Side-chain choices in a minibinder against sedoheptulose 7-phosphate cyclase

How does a small helical protein fit a surface that is charged in one place and greasy in the next? This site on sedoheptulose 7-phosphate cyclase from Pseudomonas sets helices bearing both acidic and basic side chains beside strands bearing aromatic and aliphatic ones. Any group that a binder covers gives up some of its water, and the binder has to offer something in exchange.

The target sequence: MNKPLHMQPGHSEERVAYGFELKARKNDQTLSYVICPELFVCGRPRTIVDEALKAFKRVFLVVDKNIGAEKILLVQEYFSGRTSCDAIFQIEGGEHVKNFDEALRILNWLDKGGFVRRSDVVVLVGGGSLLDMGSFASSIYRRGVDHVRVPTTLLGLVDAGIGVKSAINFNGNKNRIGSYQRPTLSIIDPCLIDMQDLDQIKNGLCEIIKAAIIGSRELFDEVHRNMHALLEPGFYSTEAGITIIGRSIDVLLREIAADPNEQALRRSMDFGHILSPLLEAKSGYRMPHGLAVIKEVVFCCRYSVRQGYLMTEDMARIEALLMALGIPYEEPLFDDRNFMQEAVTQAGKHRQGMLHLPIPYSLGIPFFVDQADSLLESLC

The starting minibinder, 67 residues long: MKSLREYLEEFQDLAHRVGRDLGLPDLYFEMNDLIVELVNDPSEATLERVRREVEEVAERAERRARQ

Computed backbone of the complex, before any changes:
């Protein structure tokens, strides 16, 4: 785990760059990312990005139409100024593109374009769905070709933008087919993230808050300190916004470095995702996923307070943050013994009968409840 | 006599200083992993081992900060 390079005095065009060396259990790999505010809007050279790209003769650019024609042009012009970039593939991003048919369209386009392995690079510009599908296509074309990830949404950044995972959906199951392939670089321009819809920002914040509560007190403190600004236009291009992005990435990369192929049964990032699937199902899938996750998060935090672990002051800070964001977090079903028994039973089906429920022992420190008895007995 | 919670708070404070004040995030996460291990397996033997290992990481952090 590496700390980002600081800006050097006297280089006003340089931006803070971050790097990370991943020590996988079998194959050591380096994950590299850079945060470059205004990279595409200004169109200026950035040494760290130019250095990473200088090995490639051509860019094959895959772009999410949803970012809009003006941003597409800016991104295309940026790469055209640095390499040969005549190949552009525009696709309307969303969960509907995470399938074999769309991956095949990219593969055909690469092949007809004469893509040369190790000489050319695929640049993926979009939200989490495009990044997942495009990375998957890149991972199987000629047994893997170089690719760059450029997330355009906050959720896409923390889900698919930095790590090694890629996926498509199959037979109605999300992420059923996938691969692990390290990107050459992830390029984060907060200006692209600031331009997304308010609902998209909230979606990303739900994941950041979950990760903060279970994985990083420092991230939680920064998010909480800025709670009244998190939804303001332009926030993610400020120093506070960049700090939150960087610390969110640090938490994610720490989890990847510890268990890059997700082999452990106790995974702290399952926080909020163990009991909430039944809640979603009971709502007929009308409850948004992020809301169901946050409702479980609050239940787990309250359980932790009752056990004497999480401080009541910290619980109050969590609630204040959620209220500032307008996120309703109360859920009476978690007080229903019959519902909770069913939820625990369903969760155990994929965990060898064990719950492995993460709860915060303190902000940023997970404790795992393996057996359901103590959880169920705590219900009044 | 120190409780387990008092030891954990001391270790967390030290880890945060290493990460924030010394700018050594790799050593911060190494210490944080030890803290998580202690929380999830609290025994006298684990406490003594984690206490020793946290001190060793802190000494490495101080040496790197002086270089």
């Amino acid at each position: 785990m590496n700390k980002p390079l600081h800006m050097q005095p006297g280089h006003s065009e340089e931006r803070v760059a971050y790097g990370f060396e991943l020590k996988a259990r079998k194959n050591d790999q380096t994950l590299s990312y850079v945060i470059c505010p205004e990279l595409f809007v200004c169109g200026r050279p950035r040494t760290i990005v130019d250095e990473a790209l200088k090995a490639f003769k051509r860019v094959f650019l895959v772009v999410d139409k949803n970012i809009g024609a003006e941003k597409i042009l800016l991104v295309q012009e940026y790469f055209s100024g640095r390499t040969s970039c005549d190949a552009i593939f525009q696709i309307e991003g969303g969960e509907h593109v995470k399938n074999f048919d769309e991956a095949l369209r990219i593969l055909n386009w690469l092949d007809k374009g004469g893509f040369v392995r190790r000489s050319d690079v695929v640049v993926l510009v979009g939200g989490g769905s495009l990044l997942d599908m495009g990375s998957f296509a890149s991972s199987i074309y000629r047994r893997g070709v170089d690719h760059v990830r450029v997330p355009t949404t906050l959720l896409g950044l923390v889900d698919a933008g930095i790590g090694v995972k890629s996926a498509i959906n199959f037979n109605g199951n999300k992420n059923r087919i996938g691969s692990y392939q390290r990107p050459t670089l992830s390029i984060i321009d907060p200006c692209l993230i600031d331009m997304q819809d308010l609902d998209q920002i909230k979606n990303g914040l739900c994941e950041i808050i979950k990760a903060a509560i279970i994985g990083s007190r420092e991230l939680f403190d920064e998010v909480h300190r800025n709670m009244h600004a998190l939804l303001e236009p332009g926030f993610y291009s400020t120093e506070a916004g960049i700090t939150i992005i960087g610390r969110s990435i640090d938490v994610l990369l720490r989890e990847i470095a510890a268990d890059p192929n997700e082999q452990a049964l106790r995974r702290s990032m399952d926080f909020g995702h163990i009991l909430s699937p039944l809640l979603e199902a009971k709502s007929g899938y009308r409850m948004p996923h992020g809301l169901a996750v946050i409702k479980e998060v609050v239940f787990c935090c309250r359980y932790s307070v009752r056990q004497g672990y999480l401080m009541t002051e910290d619980m109050a800070r969590i609630e204040a943050l959620l209220m500032a964001l307008g996120i309703p977090y109360e859920e009476p079903l978690f007080d229903d013994r019959n519902f909770m028994q069913e939820a625990v039973t369903q969760a155990g089906k994929h965990r060898q009968g064990m719950l492995h429920l993460p709860i915060p022992y303190s902000l940023g420190i997970p404790f795992f409840v393996d057996q359901a008895d103590s959880l169920l007995e705590s219900l009044c | 006599m120190k409780s387990l919670r008092e030891y954990l708070e001391e270790f967390q404070d030290l880890a945060h200083r290493v990460g924030r004040d010394l700018g050594l995030p790799d050593l911060y996460f190494e210490m944080n992993d030890l803290i998580v291990e202690l929380v999830n397996d609290p025994s006298e033997a684990t406490l003594e081992r984690v206490r020793r290992e946290v001190e060793e990481v802190a000494e490495r952090a101080e040496r790197r900060a002086r270089q």

All the structures and binding effects we discuss are predicted by computer, and none has been measured at the bench. Each variant is compared with the parent sequence, meaning the best design up to that point.

Problem: Is Asn40Gln something we would regret ordering?

Solution: Probably; predicted binding gets worse. Asn40, on the binder's second helix, hydrogen bonds to the backbone of target strand residues Pro366 and Phe368 and rests against Phe367. Glutamine carries the same amide one carbon farther out, which may spoil that geometry, although the variant has no reliable modelled pose to inspect. The parent sequence stands.

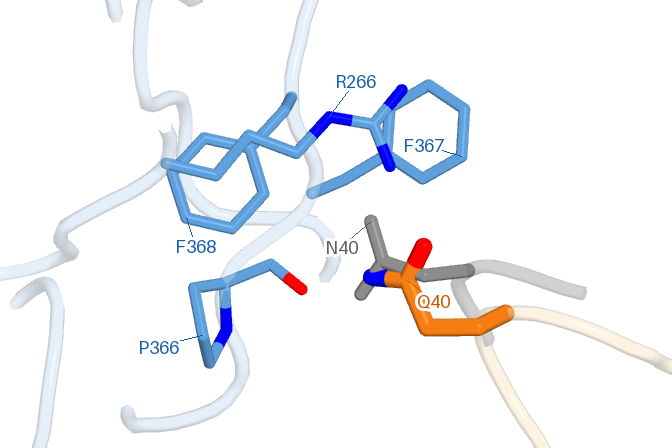
Asn40Gln beside target Arg266, Pro366, Phe367 and Phe368, with the old side chain in gray, the new one in orange and target residues in blue. Each close-up shows one of several predicted models, with close polar atoms joined by dashes; the description keeps to bonds found in a majority of the models.

Problem: True or false: relative to the parent sequence, Arg5Ser would favor binding.

Solution: False; it is predicted to disfavor binding. Arg5, on the binder's first helix, hydrogen bonds to the backbone of Tyr309 in a target loop. Serine is probably too short to span that gap, but the variant cannot be placed on the target with confidence. Arg5 stays.

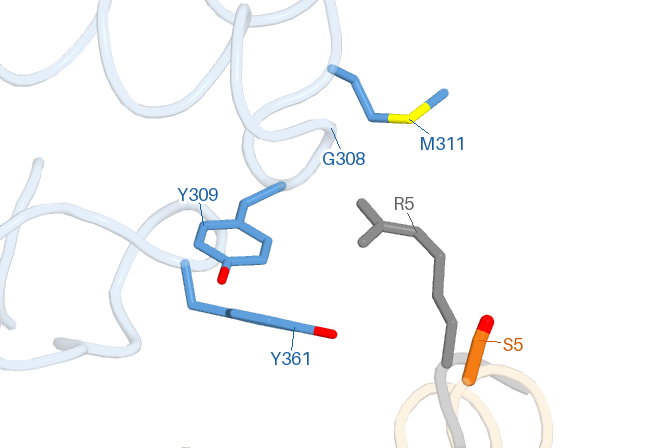
Arg5Ser laid onto the parent's pose, near target Gly308, Tyr309, Met311 and Tyr361.

Problem: His16Asp: keep or toss?

Solution: Keep; computed binding improves. His16, on the binder's first helix, lies against target Arg217 and Glu218. Aspartate instead makes a salt bridge to Arg217, and binder Asp13 gains one to the same arginine. The new carboxylate also sits near the like charge of target Asp221, but the attraction apparently outweighs the repulsion. Asp16 joins the parent sequence.

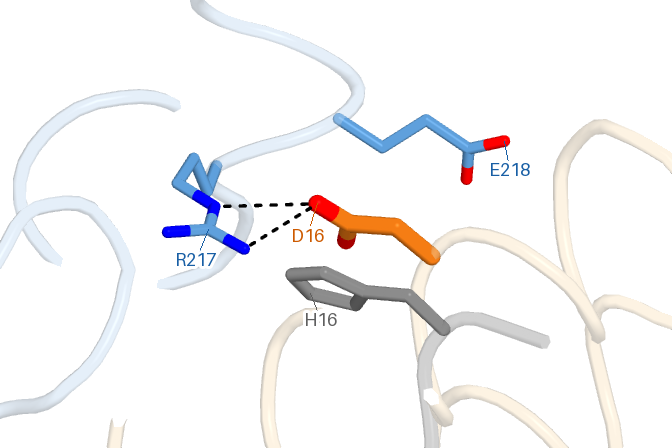
His16Asp with target Arg217 and Glu218.

Problem: A quick check on Asn40Phe: gain, loss, or wash?

Solution: A large predicted loss. A phenyl ring might seem a natural partner for target Phe367, yet it has no polar group to replace asparagine's hydrogen bonds to the strand backbone. That is a plausible cause, though no trustworthy pose emerges to confirm it. We set this variant aside.

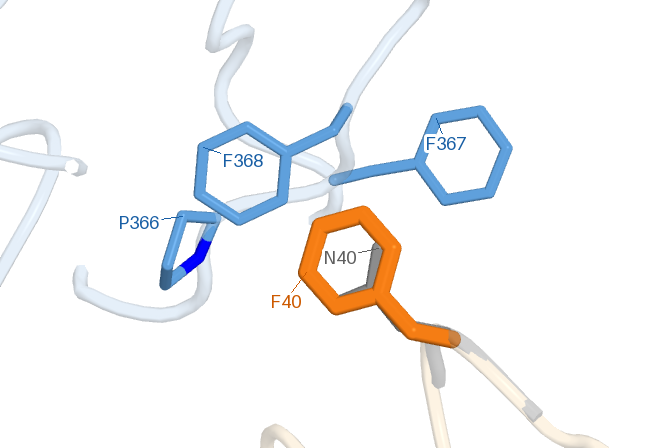
Asn40Phe superimposed on the parent's pose, beside target Pro366, Phe367 and Phe368.

Problem: Does Val39Ala weaken or strengthen the binder's grip?

Solution: Neither; the modelled grip is essentially unchanged. Val39, on the binder's second helix, nestles against target Tyr361, Ile365 and Phe367, whereas alanine only grazes Ile365, Pro366 and Phe367. Hydrogen bonds from binder Gln12 to target Ser362 and from binder Asn32 to the backbone of target Gly364 also disappear. The contacts do not explain why these losses cost so little. With nothing gained, the parent sequence keeps valine.

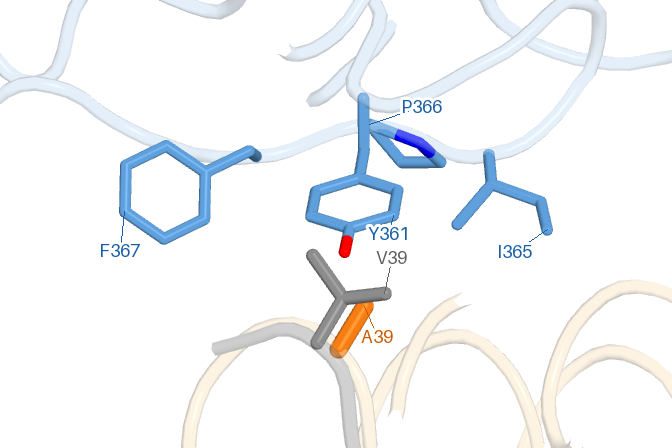
Val39Ala among target Tyr361, Ile365, Pro366 and Phe367.

Problem: Would we regret ordering Val39Arg?

Solution: Very likely; predicted binding gets much worse. Valine's hydrophobic contacts with the target strands give way to a complex too uncertain to interpret. Since alanine is tolerated here, losing valine is unlikely to be the main trouble. More probably, a long, charged side chain is hard to accommodate against this nonpolar patch. Val39 remains.

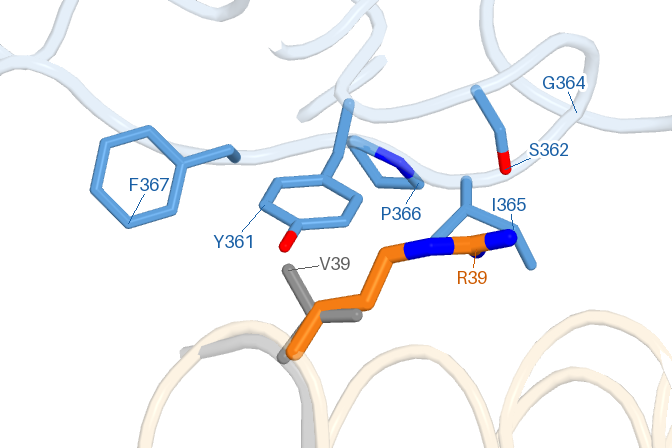
Val39Arg laid onto the parent's pose, with target residues including Tyr361, Ile365, Pro366 and Phe367.

Problem: True or false: Asn40Tyr would favor binding compared with the parent sequence.

Solution: True, as predicted here. Like asparagine, tyrosine lies against target Phe367 and hydrogen bonds to the backbone of Phe368, although the bond to Pro366 is gone. Elsewhere, binder Pro25 meets target Asp250, and binder Val39 loses touch with target Ile365. Tyrosine differs from phenylalanine only by a hydroxyl, so we can infer that a ring works here when it also brings a well-placed polar group to the strand backbone. Tyr40 is carried forward.

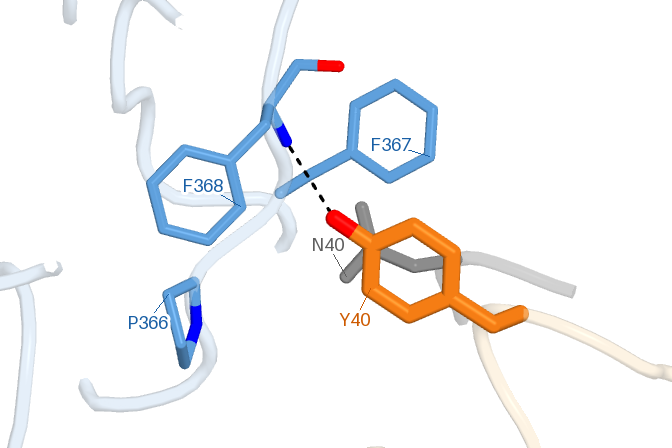
Asn40Tyr beside target Pro366, Phe367 and Phe368.

Problem: Do we keep Leu8Val or toss it?

Solution: Keep it; binding is expected to improve. At this position on the binder's first helix, both leucine and valine contact target Tyr361. With valine present, binder Leu4 reaches that ring too. Perhaps the shorter side chain makes room for its neighbor one helical turn away, so a smaller residue need not mean poorer packing. Val8 enters the parent sequence.

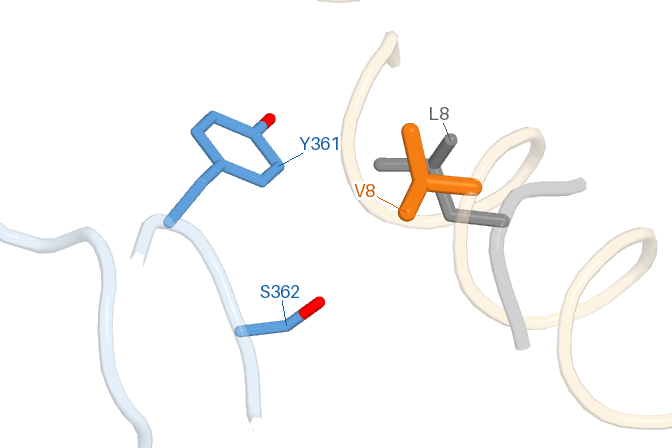
Leu8Val with target Tyr361 and Ser362.

Problem: Gain, loss, or wash for Asn32Met?

Solution: A loss, and the computed drop is large. Asn32, on the binder's second helix, hydrogen bonds to the backbone of Gly215 and Gly364 in the target's loops. Methionine exchanges these bonds for nonpolar contact with target Ile365. Binder Pro25 also leaves target Pro4, and binder Tyr28 loses its hydrogen bond to the backbone of target Arg217. A compact polar side chain seems to suit this spot better than a longer greasy one, and Asn32 stays.

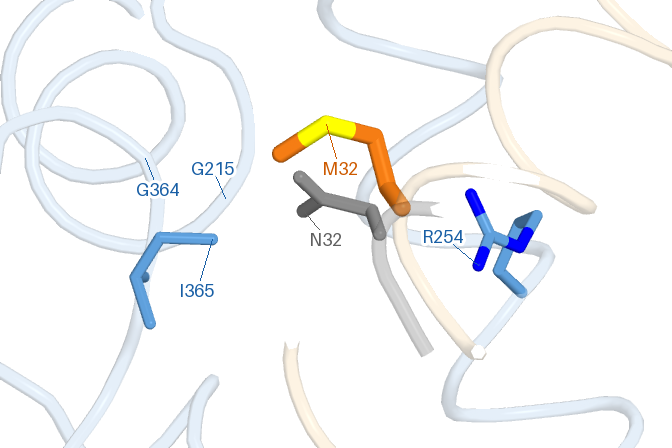
Asn32Met near target Gly215, Arg254, Gly364 and Ile365.

Problem: Can you tell whether Gly19Tyr weakens or strengthens the hold on the target?

Solution: It strengthens the predicted hold. Gly19, on the binder's first helix, scarcely reaches target Glu218 and Arg247. Tyrosine lies against both and against Asp250, to which it also hydrogen bonds. Binder Arg20 trades a backbone hydrogen bond with target Glu218 for a salt bridge, while binder Asp16 comes against that glutamate despite their like charges. Binder Pro25 loses its contact with target Pro4, and binder Asn32 its bond to the backbone of target Gly215. Filling an empty space with a polar-tipped ring probably outweighs these costs. Tyr19 joins the parent sequence.

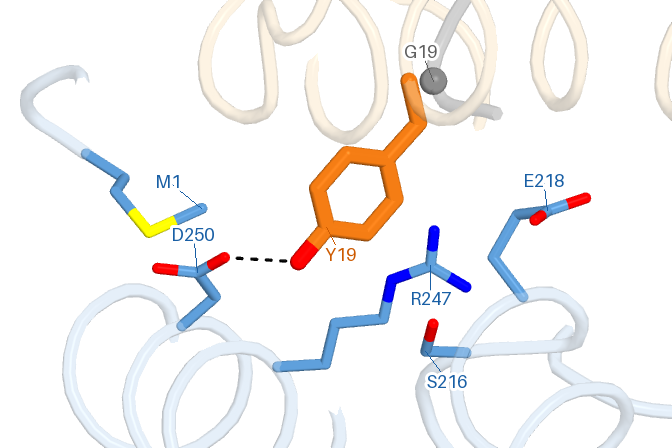
Gly19Tyr with target Met1, Ser216, Glu218, Arg247 and Asp250.

Problem: Is Asp13Glu an order we would come to regret?

Solution: Probably; modelled binding is far worse. Asp13, on the binder's first helix, forms a salt bridge with target Arg217, while glutamate finds no lasting partner. Binder Tyr28 also loses a hydrogen bond to the backbone of target Glu218. Binder Asp16 is no longer close to target Asp221, but any relief from repulsion appears insufficient. Because the substitution preserves charge, length and placement are the likely issue. We retain Asp13.

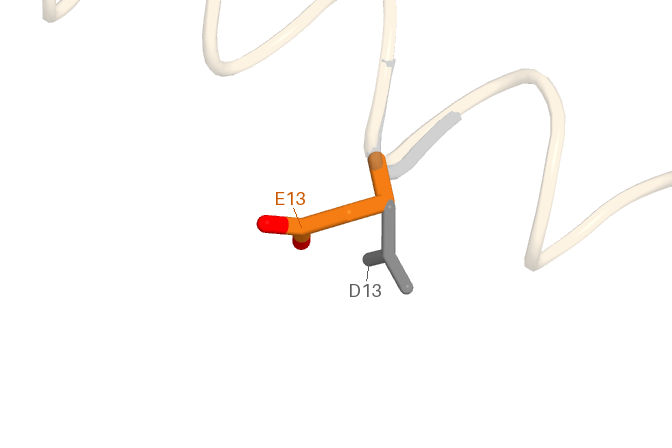
Asp13Glu with the parent laid onto the variant's pose and no target residue near enough to draw.

Problem: True or false: relative to the parent sequence, Tyr40Ile would favor binding.

Solution: False; it is predicted to disfavor binding strongly. Isoleucine still touches target Phe367, but tyrosine's hydrogen bond to the Phe368 backbone is lost and the binder shifts. Its Tyr19 and Tyr28 now meet target Arg254, and its Pro25 meets target Ala257. Meanwhile, binder Leu4 leaves target Tyr361, and target Arg217 loses both a salt bridge with binder Glu9 and contact with binder Gln12. Again, hydrophobicity alone seems inadequate at this position. Tyr40 stays.

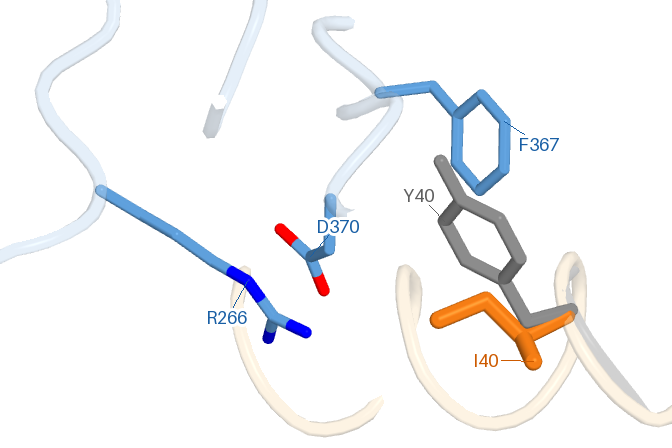
Tyr40Ile with the parent laid onto the variant's pose, near target Arg266, Phe367 and Asp370.

Problem: Phe29Tyr: keep or toss?

Solution: Toss; predicted binding worsens. From the binder's second helix, either ring rests against target Asp250, Val251 and Arg254, so the contacts do not explain the difference. One possibility is that the added hydroxyl sheds water without gaining a hydrogen bond to the target. Phe29 remains.

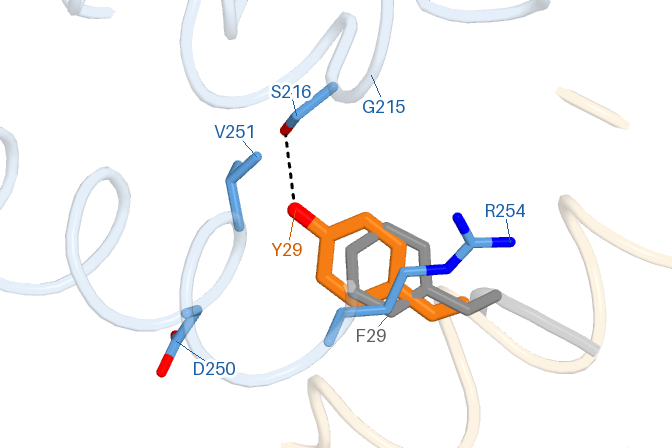
Phe29Tyr among target Gly215, Ser216, Asp250, Val251 and Arg254.

The best design in the series carries Leu8Val/His16Asp/Gly19Tyr/Asn40Tyr. Its predicted binding is far better than that of the starting design, and its interface is modelled with confidence.

Its sequence: MKSLREYVEEFQDLADRVYRDLGLPDLYFEMNDLIVELVYDPSEATLERVRREVEEVAERAERRARQ

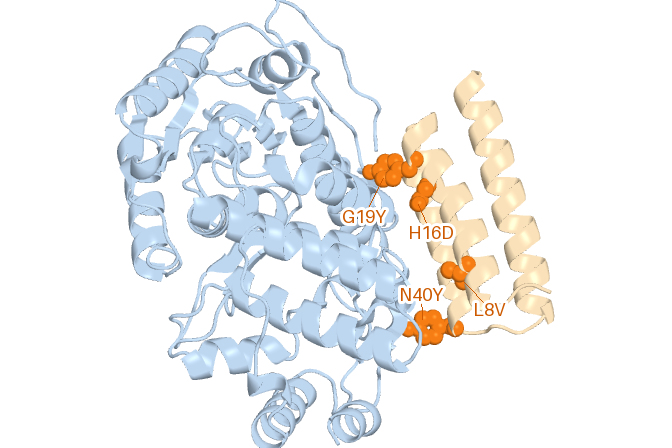
The whole final complex, with the target in pale blue, the binder in pale orange and the side chains that differ from the start as orange spheres.

So what does this target want? Along its strands, the predictions favor hydrophobic packing combined with backbone hydrogen bonding. Binder Tyr40 supplies both, at target Phe367 and Phe368. Asparagine is a workable second choice, while glutamine, phenylalanine and isoleucine are disfavored. Binder Leu4 and the compact Val8 share target Tyr361, and position 39 accepts valine or alanine but not arginine. At the target's loops, the predictions prefer the binder's long Arg5 to serine and its small, polar Asn32 to methionine.

On the target's helices, the predictions favor acidic side chains around Arg217, supplied by binder Glu9, Asp13 and Asp16, with the shorter acid preferred at position 13. Near target Asp250 they favor aromatic rings: tyrosine at binder position 19, where it finds a hydrogen bond, and phenylalanine at position 29, where tyrosine finds none. They argue against putting charge into the hydrophobic patch, lengthening a well-placed polar side chain by a carbon, and trading backbone hydrogen bonds for nonpolar contact alone.